The starting design was a nanobody (VHH) of 125 residues, modelled against a ROK family protein from Gemmiger formicilis.

Target sequence: MPEQKIQFINDAAAFALGEMTFGQATQAGRALFVAVGTGCGSAFGVNGFLAEEGTPGVPPNGYFYNAPFRDSCVDDYISRRGLEKLSGEMLGVPLDGRALAERIAAGDERAKACFRCFGEQLCDALQPQIEAFCPDTLCMGGQIMASAALFLHPLEKLCTNKKITLYITQDTSLRTMQGLTRAASR

Starting nanobody sequence: QVQLQESGGGLVQAGGSLRLSCAASGRIDDFLKMGWFRKAPGKEREFVAAIIIILDSPYYADSVKGRFAFSRDNAKNTVYLQMNSLKPEDTAVYYCVAQETVTDSSGGLFVVTYWGQGTQVTVSS

Numbering runs sequentially along each chain rather than following an antibody scheme. The binder's CDR3 lay alongside the target's N-terminal strand, with L109, V111 and T113 forming backbone hydrogen bonds to target I9, Q7 and K5. Binder K33, F37, A50 and Q99 gathered around target F49, while CDR2 reached T21, F22, T26 and N47. CDR1 and the early part of CDR3 met the target's C-terminal tail, from R182 to R186.

All structures and outcomes here were computed, and none was confirmed by experiment.

## Variant 1: positions 54 and 59

With I to S at position 54 and Y to W at position 59, predicted binding underperformed the baseline, the best design so far. In CDR2, W59 preserved the tyrosine's contact and backbone hydrogen bond with target N47, but the small, polar S54 only grazed target F22. Lost hydrophobic contact is a plausible cause, although the mutations were not separated. Neither was kept.

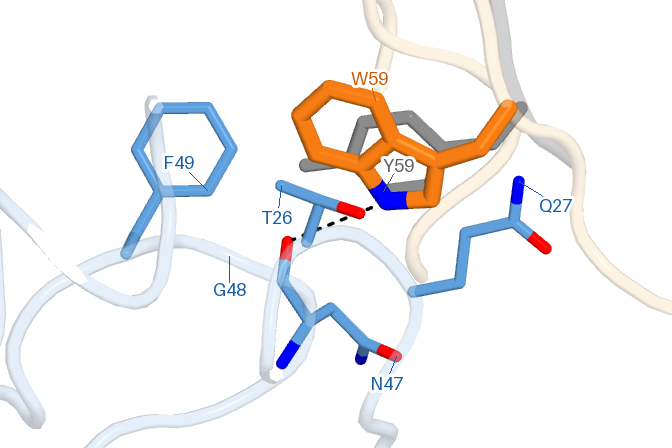
Y to W at position 59 near target N47, G48 and F49, with the old side chain gray, the new one orange and target residues blue. The close-ups each come from a single predicted structure, whose polar contacts are dashed; the text goes by what most predictions agree on, which may be fewer bonds.

## Variant 2: position 101

The variant with T to N at position 101 was expected to bind far less tightly than the baseline and was dropped. In CDR3, T101 had rested against target I9 and A183 and hydrogen-bonded to the A183 backbone. The variant could not be placed reliably, but the more polar asparagine may suit these nonpolar neighbors poorly.

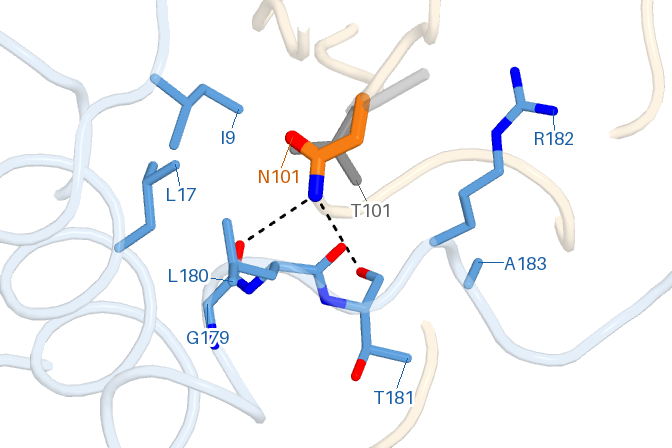
T to N at position 101, with target I9, L180 and A183.

## Variant 3: positions 33 and 109

K to R at position 33 and L to Y at position 109 greatly strengthened predicted binding. In CDR1, R33 retained the lysine's contacts with target G48 and F49 and added hydrogen bonds to T21 and the M20 backbone, as a guanidinium group's several donors allow. In CDR3, Y109 still met target I9 and L180, and its larger ring also reached A183.

Binder T101 and T103 gained backbone hydrogen bonds to the target's tail as well. Either mutation or both could account for the gain, and both entered the baseline.

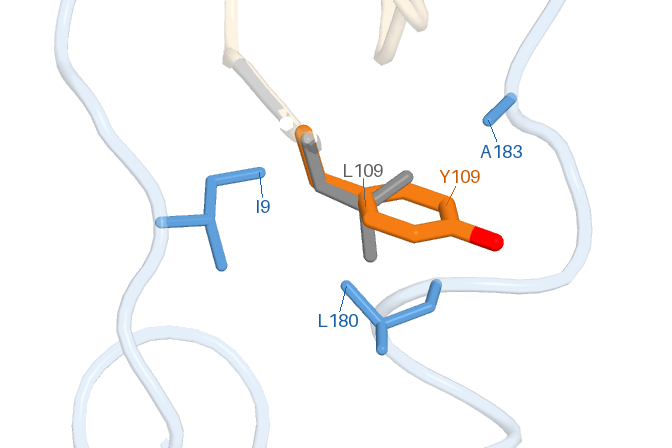
L to Y at position 109, with target I9, L180 and A183.

## Variant 4: positions 32 and 111

For the binder carrying L to G at position 32 and V to T at position 111, modelled association was strongly disfavored relative to the baseline. Glycine gave up most of the leucine's contact with target R182 and may have loosened CDR1. T111 held the backbone bond to target Q7 but put a hydroxyl beside nonpolar I9 and L50. Either could have been costly, and both were discarded.

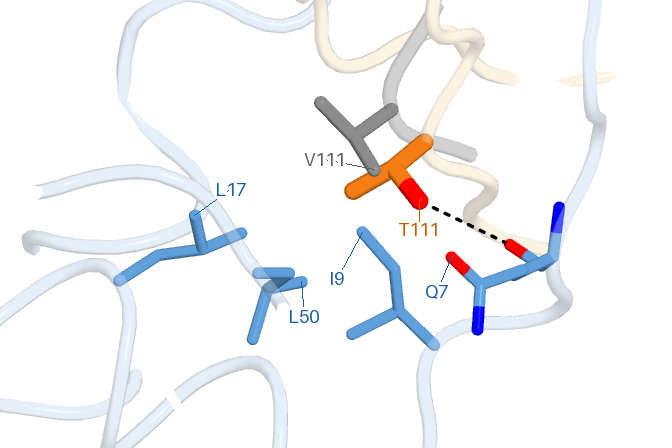
V to T at position 111, with target Q7, I9, L17 and L50.

## Variant 5: positions 29 and 113

D to L at position 29 and T to I at position 113 left predicted binding about where it was. L29 lost the backbone hydrogen bond to target R182, and some CDR3 contacts with the tail disappeared. I113 reproduced the threonine's backbone bond to target K5 and its contact with F49. Both mutations appeared tolerable, unless their effects cancelled, and the baseline stood.

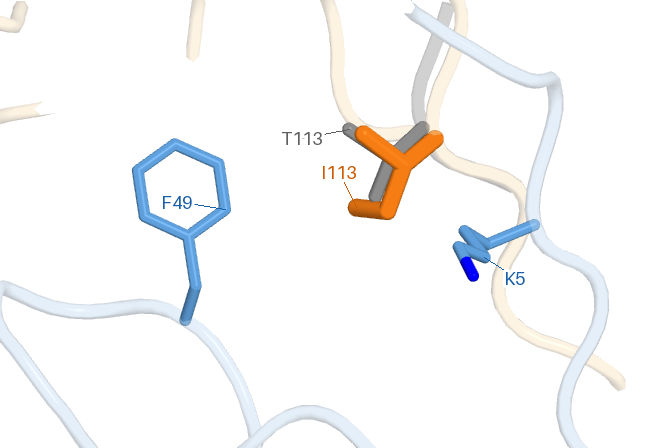
T to I at position 113, with target K5 and F49.

## Variant 6: positions 99 and 114

Per the model, Q to T at position 99 with Y to H at position 114 probably impaired recognition of the target severely. Both CDR3 positions kept their partners, target F49 and Q4 respectively. Binder R33 lost its hydrogen bond to target T21, but the contacts did not clearly explain so large a drop. The pair was rejected.

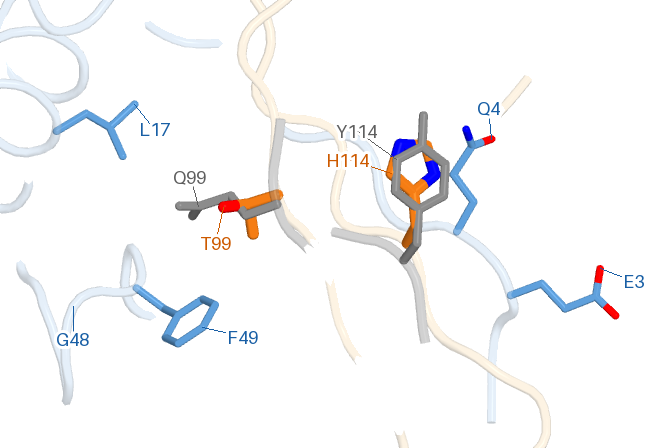
Q to T at position 99 and Y to H at position 114, with target Q4 and F49.

## Variant 7: positions 109 and 110

With Y to I at position 109 and F to L at position 110, computed binding fell far short of the baseline. I109 touched the same target residues as the tyrosine, while L110 retained I6 and F8 but lost Q7. Binder T101 and T103 lost their backbone bonds to target A184. Removing both rings may have left CDR3 less well supported against the tail. Neither mutation was retained.

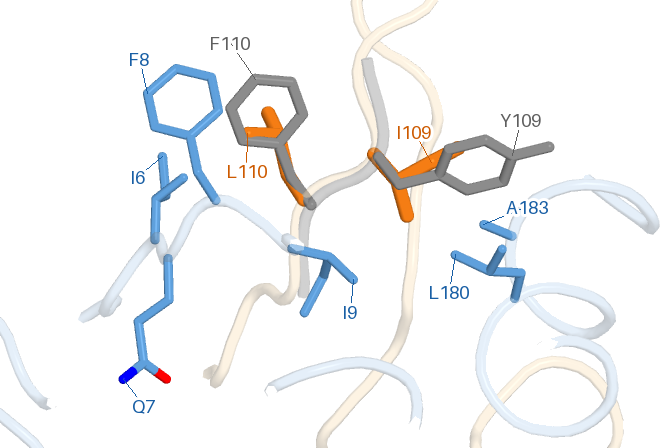
Y to I at position 109 and F to L at position 110, with target I6, F8, I9 and L180.

## Variant 8: position 111

The variant with V to I at position 111 was predicted to bind less tightly and was set aside. Isoleucine maintained the backbone bond to target Q7 and the contact with I9, but otherwise leaned toward L17. Binder R45 also came close to the like-charged target K5. Since just one methylene group was added, the result suggested a site with little spare room.

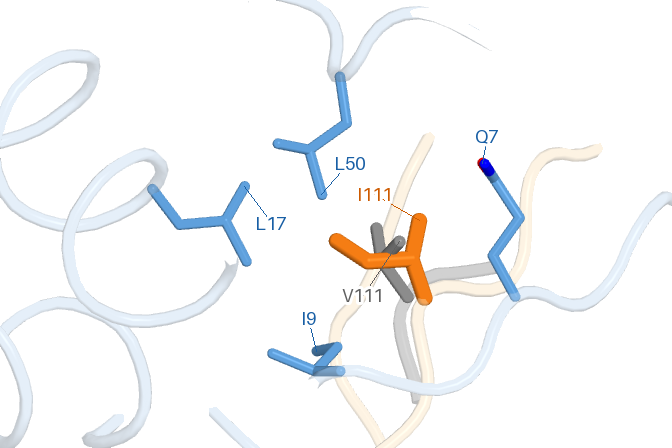
V to I at position 111, with target Q7, I9 and L17.

## Variant 9: positions 33 and 109

R to A at position 33 and Y to F at position 109 sharply weakened predicted binding, and neither was kept. No dependable bound structure emerged. Alanine cannot supply the arginine's side-chain hydrogen bonds to target M20, T21 and G48, whereas phenylalanine lacks only the tyrosine's hydroxyl. Position 33 was therefore the likelier cause, though it was not isolated.

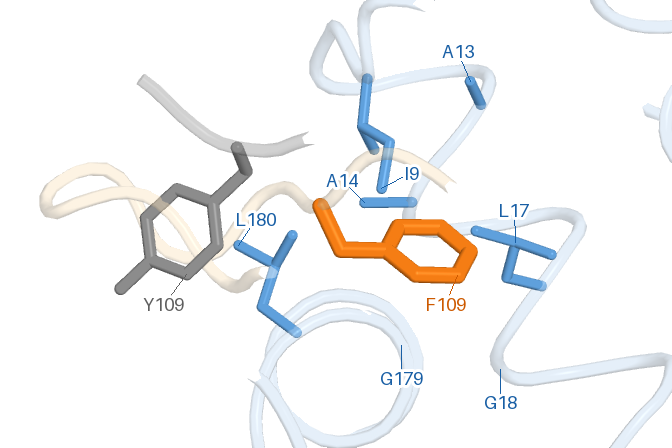
Y to F at position 109, laid onto the earlier design's pose, with target I9, L17 and L180.

## Variant 10: positions 59 and 112

For the binder carrying Y to N at position 59 and V to P at position 112, association was computed to be far less favorable, and the baseline remained. The binding mode was uncertain. Asparagine removed the ring that had lain against target N47. Proline, replacing a valine that touched target Q4 and I6, restricts the backbone and may have distorted the paired CDR3 strand.

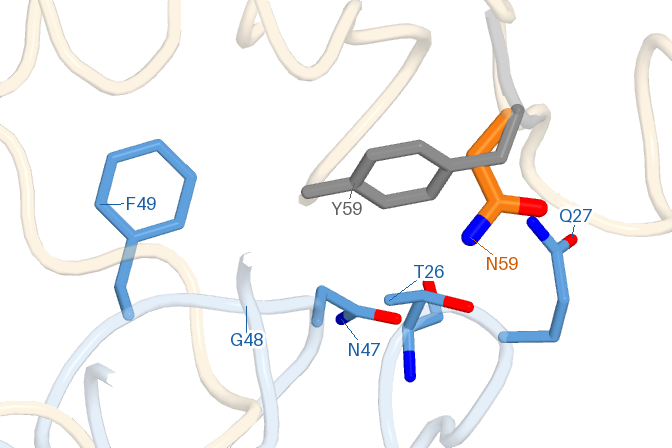
Y to N at position 59, laid onto the earlier design's pose, with target N47, G48 and F49.

## Variant 11: position 100

E to R at position 100 pushed predicted binding upward. In CDR3, E100 had formed a salt bridge with target R186, whereas R100 merely brushed A184. The contacts did not explain the gain, but it suggested that the salt bridge was dispensable, as exposed ion pairs often are. R100 joined the baseline.

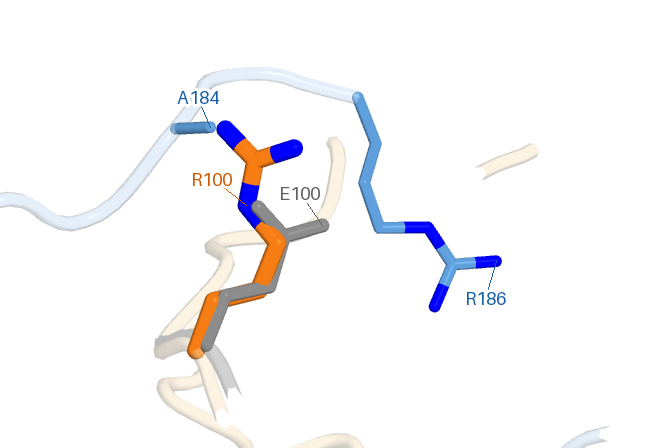
E to R at position 100, with target A184 and R186.

## Variant 12: positions 111 and 113

According to the model, V to I at position 111 with T to P at position 113 probably did major harm to recognition. The variant had no trustworthy placement and was discarded. I111 had already been unfavorable alone, and proline lacks the amide hydrogen used in strand pairing. It may thus have disrupted the bond to target K5, which isoleucine at position 113 had preserved.

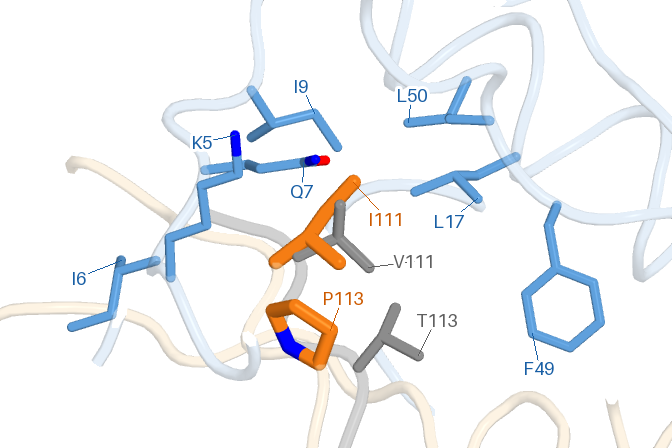
V to I at position 111 and T to P at position 113, with target K5, Q7 and I9.

## Variant 13: positions 33 and 110

With R to T at position 33 and F to W at position 110, predicted binding trailed the baseline by a wide margin. The complex could not be modelled with confidence. Threonine was probably too short to bridge target T21 and G48, and tryptophan may have fitted poorly over I6 and F8. The blame could not be divided, and both were dropped.

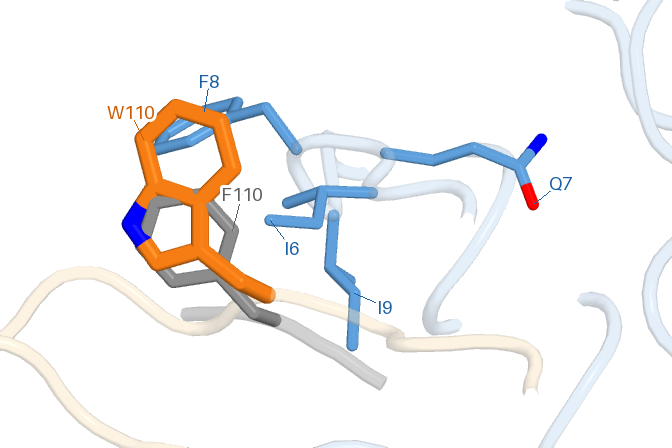
F to W at position 110, with target I6, Q7 and F8.

## Variant 14: positions 110 and 114

The variant with F to D at position 110 and Y to L at position 114 was expected to bind less tightly and was not adopted. L114 still touched target Q4, but D110 retained only I6, losing Q7 and F8. Binder R33 also lost its bond to target T21. A small, charged side chain probably covered the hydrophobic I6 and F8 poorly, though L114 may have contributed.

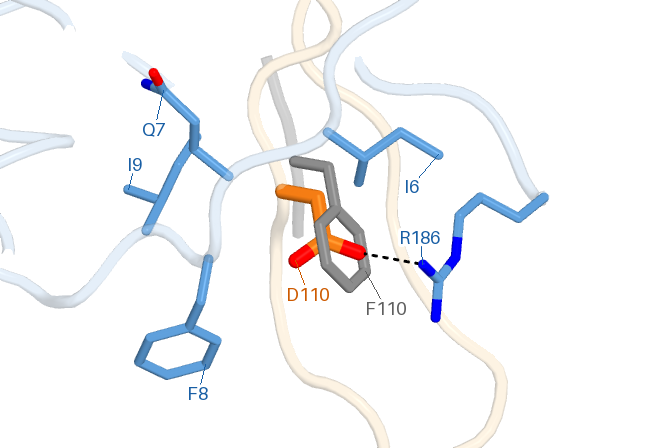
F to D at position 110, with target I6, Q7 and F8.

## Variant 15: positions 29 and 109

D to K at position 29 and Y to V at position 109 greatly weakened modelled binding, so the baseline stood. K29 lost the backbone bond to target R182 and found no lasting partner. V109 still met target I9 and L180 but fell short of A183. Because the R182 bond had been lost earlier without evident cost, the smaller valine or a positive charge near the arginine-bearing tail seemed likelier causes.

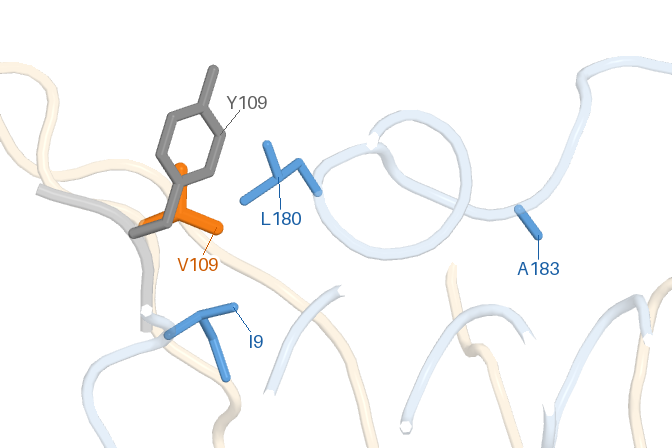
Y to V at position 109, with target I9, L180 and A183.

## Variant 16: position 101

For the binder carrying T to I at position 101, predicted association was on par with the baseline, and threonine stayed. Isoleucine remained against target I9 and A183 but lost the hydrogen bonds to A183 and A184. Set beside the asparagine result, this suggested that a β-branched side chain with nonpolar surface mattered more here than hydrogen bonding.

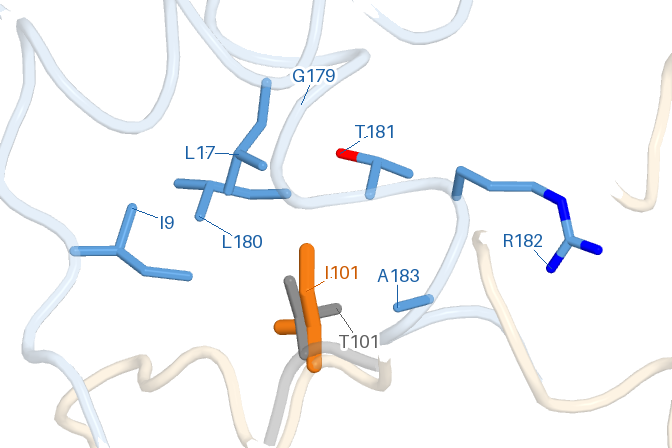
T to I at position 101, with target I9, L180 and A183.

## Variant 17: positions 52 and 108

I to N at position 52 and G to L at position 108 raised predicted binding, and both were carried forward. In CDR2, N52 exchanged the isoleucine's contacts with target T21 and T26 for a hydrogen bond to the T21 backbone. In CDR3, L108 settled against target F8, where glycine had made no stable contact.

Binder I54 and Y59 broadened their contacts, while R33 lost its bond to target M20. The new hydrogen bond and the added hydrophobic contact could each have helped.

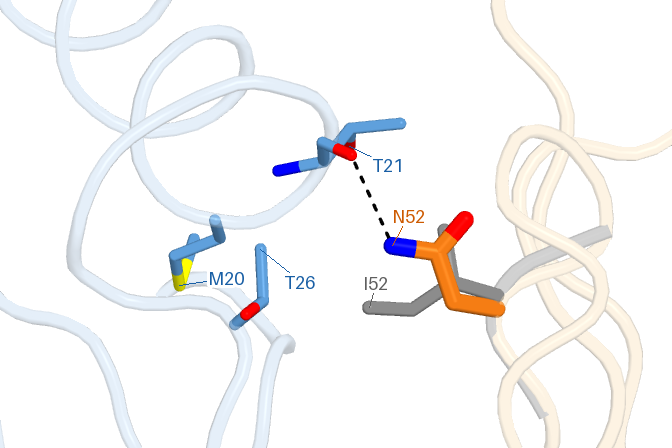
I to N at position 52, with target M20, T21 and T26.

## The resulting design

The best design overall was variant 17, carrying R33, N52, R100, L108 and Y109. It was predicted to bind far better than the starting design, with a confidently modelled interface.

Final nanobody sequence: QVQLQESGGGLVQAGGSLRLSCAASGRIDDFLRMGWFRKAPGKEREFVAAINIILDSPYYADSVKGRFAFSRDNAKNTVYLQMNSLKPEDTAVYYCVAQRTVTDSSGLYFVVTYWGQGTQVTVSS

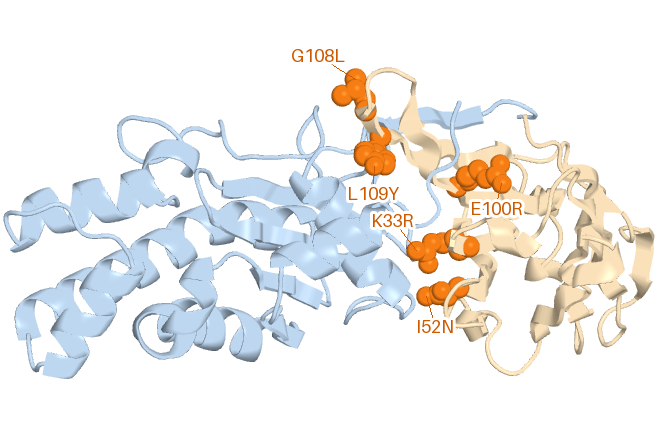
The whole final complex, with the target pale blue, the binder pale orange and side chains that differ from the start as orange spheres.

## What the predictions favored

The predictions favored a CDR3 paired with target K5, Q7 and I9 through binder positions 113, 111 and 109. Along this strand, the best design had a large aromatic Y109 against target I9, L180 and A183, and hydrophobic L108 and F110 over F8. Position 111 preferred compact valine to isoleucine, and position 101 accepted threonine or isoleucine.

Elsewhere, the predictions favored long, hydrogen-bonding R33 between target T21 and G48, polar N52 at the T21 backbone, hydrophobic I54 against F22 and aromatic Y59 against N47. Position 100 did better with arginine than glutamate, for unclear reasons. Most of these preferences came from paired mutations and so were less certain than those at 100, 101 and 111.

The changes to avoid, by the same predictions, were asparagine at 101, isoleucine at 111 and, with that caveat about pairs, proline at 112 or 113, short side chains at 33, glycine at 32, and replacement of the aromatic residues at 109, 110 and 114.